Binder design against flagellar protein FlhE

This site on FlhE from Herbaspirillum poses a mixed chemical problem: its strands offer backbone hydrogen bonds and hydrophobic side chains, but arginines and acidic residues lie among them. A binder has to cover the nonpolar parts without stranding the charges. All structures and binding outcomes here are computed, and none has been checked by experiment.

Target sequence: MRTALVATLGVALASAVSAQTRVDRTLSVPATGAPAIVSPHAAAVTPPPQSTAPAPPVPRGPSGSYAADAMGATILAKNADYETTFSIGTPVPPGASISNVSWRYGLSEKPVGFEAVLCWNNRQRCWNVTNNASGSTGAFNGKDAAQPFTLHYRVKGGGQLGPPARGEMNQVIVTYQLPG

Starting minibinder: DEEKVRLSIYEFSGFSLVEFEVKEGGRWKQRDLIDLNSDDYEEIAEEFFEENPNLAELFKKLQ

Modelled complex:
Amino acid sequence: MRTALVATLGVALASAVSAQTRVDRTLSVPATGAPAIVSPHAAAVTPPPQSTAPAPPVPRGPSGSYAADAMGATILAKNADYETTFSIGTPVPPGASISNVSWRYGLSEKPVGFEAVLCWNNRQRCWNVTNNASGSTGAFNGKDAAQPFTLHYRVKGGGQLGPPARGEMNQVIVTYQLPG
Amino acid sequence: DEEKVRLSIYEFSGFSLVEFEVKEGGRWKQRDLIDLNSDDYEEIAEEFFEENPNLAELFKKLQ
Repeated sequence: MRTALVATLGVALASAVSAQTRVDRTLSVPATGAPAIVSPHAAAVTPPPQSTAPAPPVPRGPSGSYAADAMGATILAKNADYETTFSIGTPVPPGASISNVSWRYGLSEKPVGFEAVLCWNNRQRCWNVTNNASGSTGAFNGKDAAQPFTLHYRVKGGGQLGPPARGEMNQVIVTYQLPG
Repeated sequence: DEEKVRLSIYEFSGFSLVEFEVKEGGRWKQRDLIDLNSDDYEEIAEEFFEENPNLAELFKKLQ
């Protein structure tokens, strides 16, 4: 829908040109890591015992989790989008916020040029999982755990994939904390 | 050590994602991946660009 939408002002329709390109720019970054970008908590602010801290074996409050499984699509063509939707089959309490997301996907054979992104809540936040068929991330932490995830994937190029890459069972596990 | 931040654009056939990466320990690590058309793109992008003002200037030149 929002494709070309408007910018169709020129006849430069040879959009297939550099469109697939990545804009790889490497920039010098000032050493600005010191300022607390989040909140200027006192430097000695009690380090929120982030679950990344080596000692979070015990949940700090009520927590829960769900697992969602879905069969991956069979990839037949290059430069075509494929999607796996992870339906939430277990009630998630209102207000629960994500504290970890783990994923796993698989293909009968991972093609050269395969790309995959795991997205929350209709692509409002995504995470590139191309190089890790399984793993975990905190990139969605704090987001509403009652919103579902989708995996979007493709193989760069054109034409038919030969042979097709058959999707295996994919899974996400979402851990969340209940509202306090 | 000036090459610590990178951005990349991924174009799927129905949406475009901007990946913001930082270099840590000699490896590029994804920091954020934002759909240009998402409802909260501006909020997410502003947070990242506040941390990396030089990247914001470069990104504006690429548009």

Mutations are in the binder, and each design is compared with the parent sequence, the best so far.

The first design is L62M, at a loop leucine that grazes target R25. If tested, it should come out behind the parent sequence. No reliable pose emerges, and so slight a contact does not explain why.

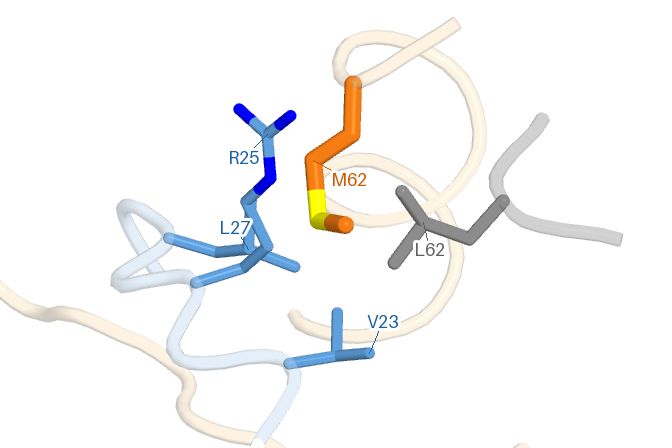
L62M overlaid on the parent pose near target V23, R25 and L27, with the old side chain gray, the new orange and target residues blue. Only one of the repeated predictions is pictured each time, with dashes for its possible hydrogen bonds; the discussion ignores those that don't recur across predictions.

In S8A+F12I, strand residue S8 brushes target R22, while loop residue F12 packs against target D81, V117, H152, Y153 and R154. The predicted affinity trails the parent's, and placement is uncertain. Isoleucine probably cannot cover the ring's broad footprint, though S8A may contribute.

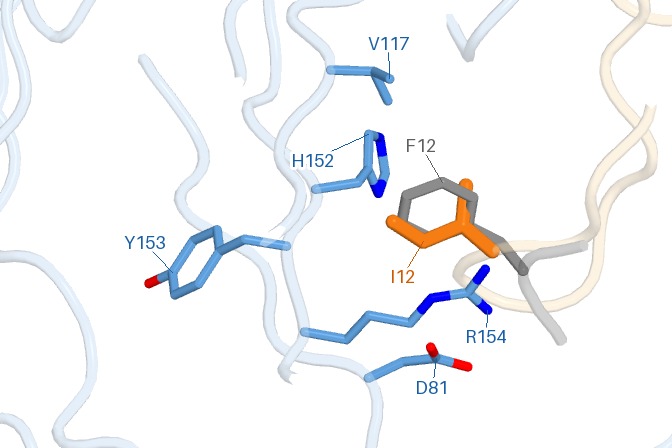
F12I beside target D81, V117, H152, Y153 and R154.

Next is E3Y+S13W+L58M+L62M. E3 and L62 skim target S28 and R25 respectively, S13 makes a backbone hydrogen bond to target D81, and helical L58 rests on target L27. The computed verdict is reduced binding, without a dependable pose. Tryptophan may crowd the loop, but L62M is already unfavorable alone.

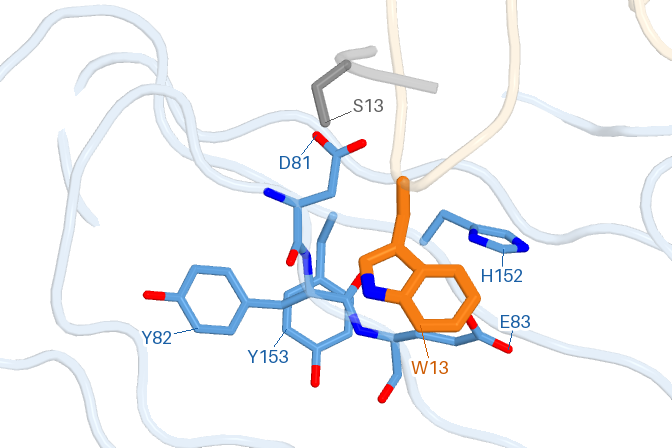
S13W overlaid on the parent pose near target D81, Y82 and H152.

V5W+Q30I changes two strand residues. V5 lightly touches target L27 and V29; Q30 lies against target W127 and N128, hydrogen bonding to the latter's backbone. In simulations, the variant is predicted to bind less favorably than the parent and finds no clear pose. Either tryptophan's bulk or the loss of glutamine's amide could be responsible.

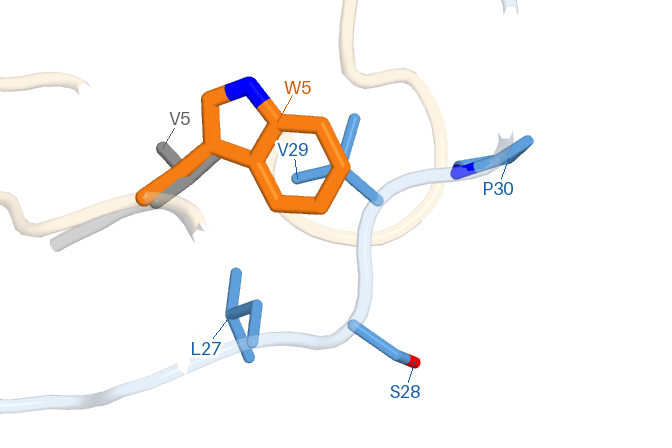
V5W overlaid on the parent pose near target L27, S28 and V29.

L55F replaces a second-helix leucine that packs against target L27. The predicted outcome is a wash, and the parent stays. F55 has no lasting target contact. As the pose moves, binder F15 gains target V117 and binder L33 trades its backbone pairing with target C126 for a bond to R125, while binder D35 loses its salt bridge to target R123. These changes plausibly cancel.

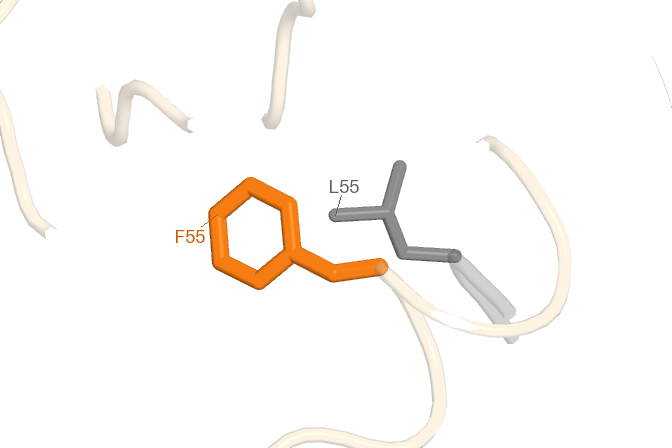
L55F with the old binder overlaid on the new pose, and no target residue close enough to draw.

R31V alters a third-strand arginine at the fringe of target W127. With it in place, the modelled binder appears to outbind the parent, and replaces it. V31 only grazes target R125 and W127, but the pose shifts, bringing binder E3 and N54 onto target V29 and binder E11 onto target V23. The benefit may be indirect, as valine favors strands and removes a positive charge near target R125.

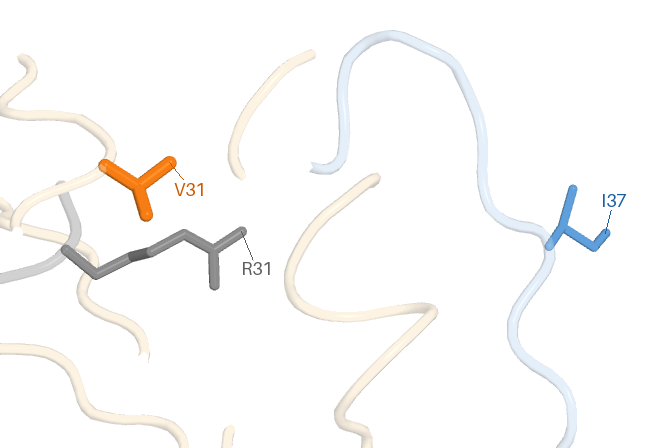
R31V beside target I37.

In E3V+L33A, E3 lies on target S28 and V29, while L33 packs against target V117, C126, W127 and N128 and pairs its backbone with C126. If tested, this design should come out far behind the parent. It has no reliable pose. Alanine likely leaves a hydrophobic gap, although the mutations are not separated.

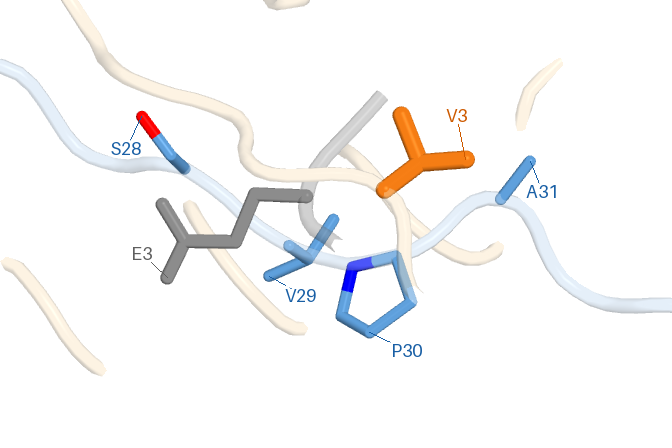
E3V overlaid on the parent pose near target S28, V29 and P30.

E2V+L7S+I9V+E11V runs along the binder's first strand and the loop before it. E2 brushes target P30 and A31, L7 pairs its backbone with target L27, I9 skims target V23 to R25, and E11 packs on target V23 with a backbone hydrogen bond to R154. The predicted affinity falls far below the parent's, and placement is uncertain. Smaller side chains may undermine this strand, but no single mutation can be blamed.

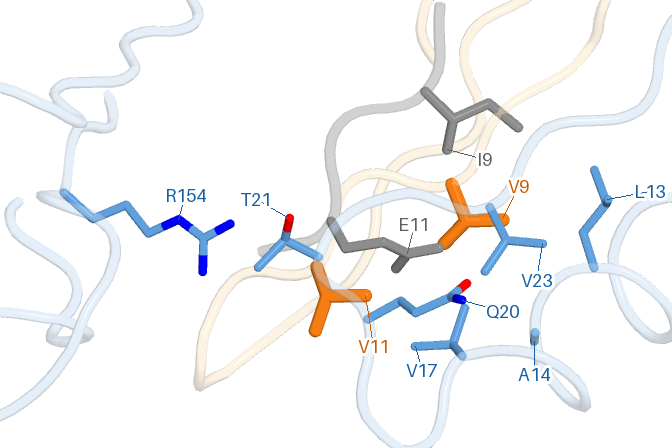
E11V and I9V near target V17, V23 and R154.

R6H+D39T changes a strand arginine lying across target T26 and S28 and a loop aspartate just reaching target Q124. The computed verdict is sharply reduced binding, with no settled pose. Histidine may lack the reach to cover that surface, or the acidic group may be missed.

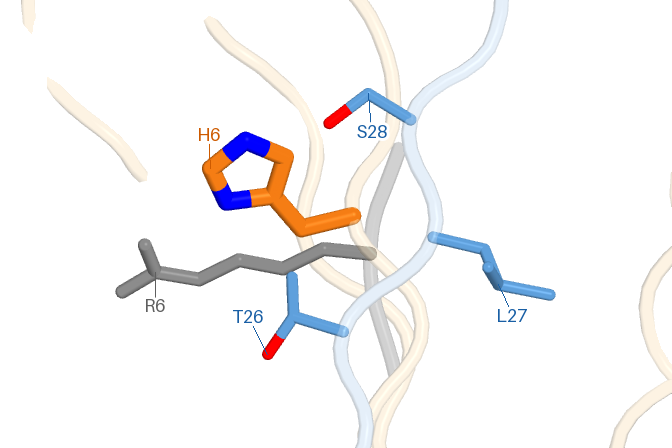
R6H beside target T26, L27 and S28.

E11K reverses the charge of the glutamate contacting target V23 and R154. In simulations, it is predicted to bind less favorably than the parent and cannot be placed with confidence. Like E11V, it removes an acid that probably complements the nearby target arginine.

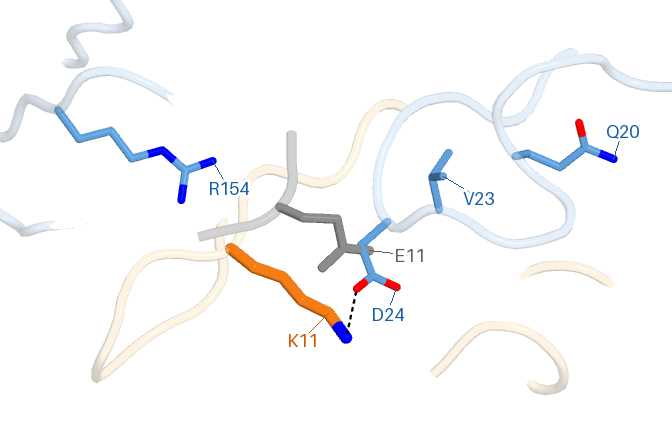
E11K near target V23, D24 and R154.

In L7W+L17M, L7 pairs with the backbone of target L27, and second-strand L17 packs against target V117 and C126. The predicted outcome is a large loss, without a trustworthy pose. Serine and tryptophan at position 7 both occur in poor designs, hinting that leucine's size fits, but neither is tried alone.

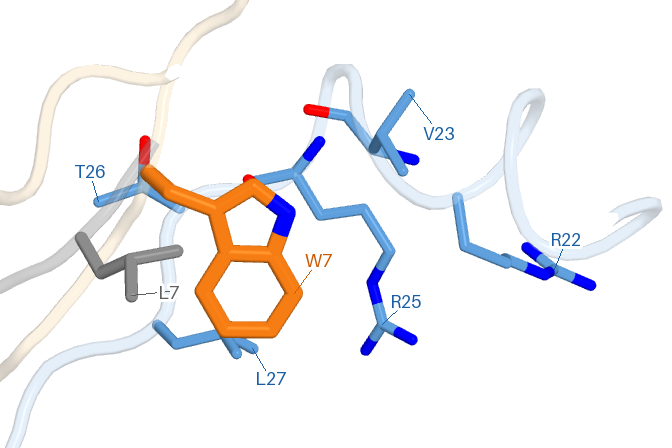
L7W overlaid on the parent pose near target R25, T26 and L27.

S38A+L62M changes loop residues that rest on target Q124 and L27 respectively. With both in place, the modelled binder appears to outbind the parent by a wide margin, and becomes the new parent. A38 keeps its contact, and M62 spans target R25 and L27. Binder I34 now packs on target R125, and binder D35 pairs its backbone with target R123. Since L62M was unfavorable in the starting sequence, its effect may depend on R31V or S38A, or S38A may supply the gain.

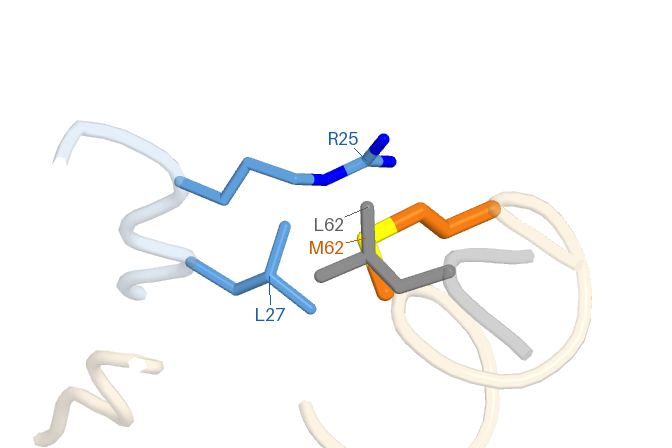
L62M beside target R25 and L27, with the old binder overlaid on the new pose.

L58N puts a polar amide in place of a helical leucine on target L27. If tested, it should come out behind the parent. N58 still touches L27, and binder Y10 gains target E115 and N128, but the shifted pose breaks the backbone bonds from binder K4 and V5 to target V29. Leucine's nonpolar shape probably helps hold these strands together.

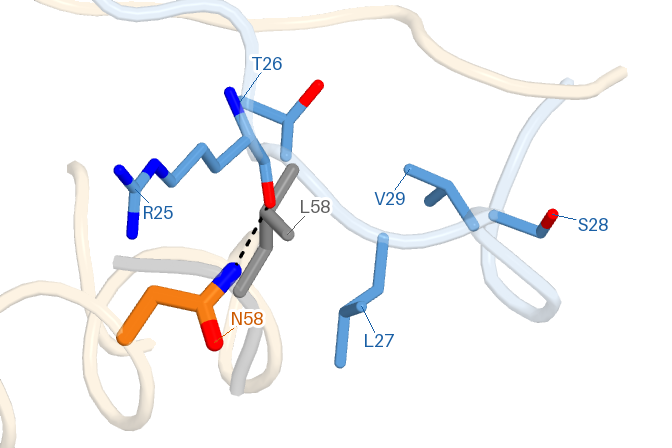
L58N near target R25, L27 and V29.

I9V trims one carbon from a residue whose backbone pairs with target R25. The predicted affinity trails the parent's by a large margin. V9 packs on target V17, the pose moves, and binder E3 and K4 lose their contacts around target V29. Isoleucine may help set the strand's position, and this mutation could account for much of the loss in E2V+L7S+I9V+E11V.

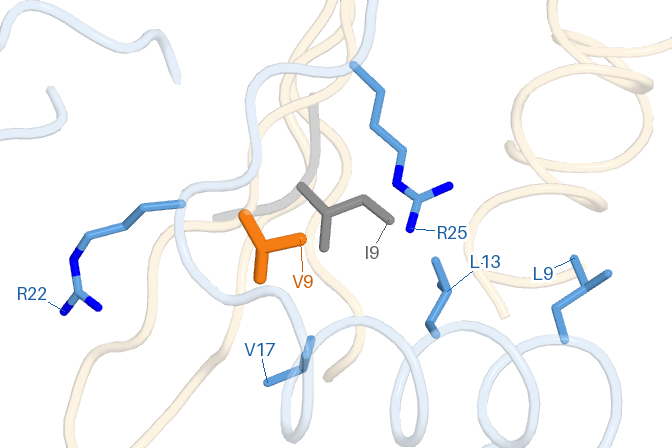
I9V near target V17, R22 and R25.

In L33D+E46D, L33 sits against target V117 and C126 to N128, and first-helix E46 touches target R2. The computed verdict is greatly reduced binding, with no clear pose. Aspartate, like alanine earlier, removes leucine's hydrophobic bulk, the likeliest common cause, though neither is isolated.

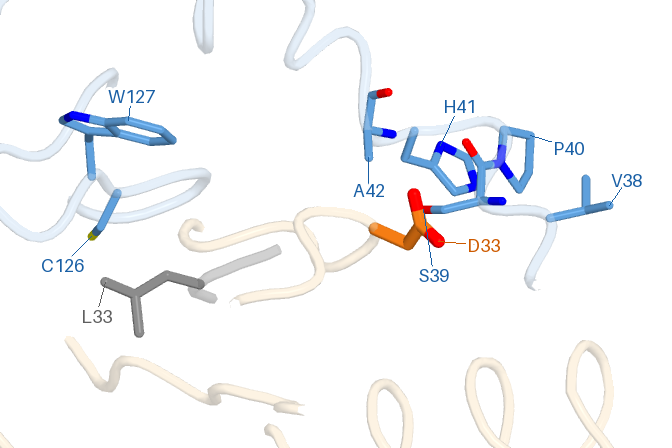
L33D overlaid on the parent pose near target C126 and W127.

In E2R+S13K+L36E+K61L, E2 grazes target P30 and A31, S13 hydrogen bonds to target D81, L36 touches target G10, and helical K61 has no regular target contact. In simulations, the variant is predicted to bind more favorably than the parent and is kept. Binder R2 packs on target P35, and K13 lies against target N79 and D81, retaining the backbone bond. E36 and L61 make no steady contact. In the shifted pose, binder E3 pairs with target A31, while earlier contacts at target S28 and V29 are lost. Flexible, positive lysine may suit acidic D81 better than tryptophan did, but the credit cannot be divided.

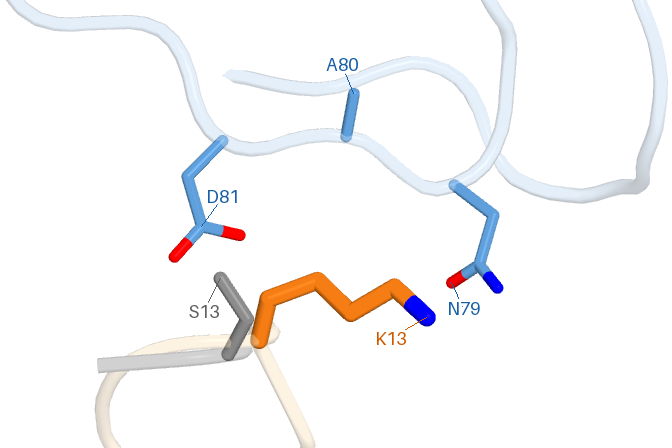
S13K beside target N79, A80 and D81.

This last design is the best overall, carrying E2R+S13K+R31V+L36E+S38A+K61L+L62M. It has a confidently modelled interface and is predicted to bind far better than the start.

Final sequence: DREKVRLSIYEFKGFSLVEFEVKEGGRWKQVDLIDENADDYEEIAEEFFEENPNLAELFKLMQ

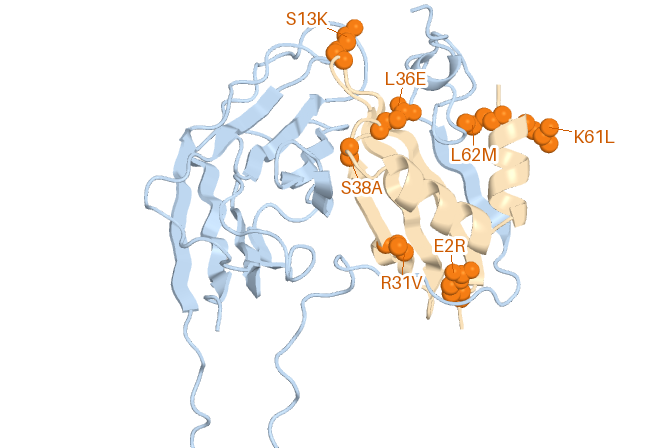
The final complex, with the target pale blue, the binder pale orange and side chains that differ from the start as orange spheres.

The predictions favor a binder that pairs backbones with two stretches of FlhE: binder positions 3, 5, 7 and 9 with target A31, V29, L27 and R25, and binder 33 and 35 with target C126 and R123. Single mutations support isoleucine at binder position 9, glutamate at 11, valine over arginine at 31, and leucine at 58 against target L27. Combined mutations suggest keeping aromatic F12 against target H152 to R154, hydrophobic L33 against target V117, and Q30's amide for backbone hydrogen bonds. Binder D32, D35 and D40 supply acids for target R125 and R123, while K13, A38 and M62 are favored only in combination. The models argue against shortening the side chains at 9, 12 or 33, placing a positive charge at 11, making 33 or 58 polar, or putting tryptophan at 5, 7 or 13.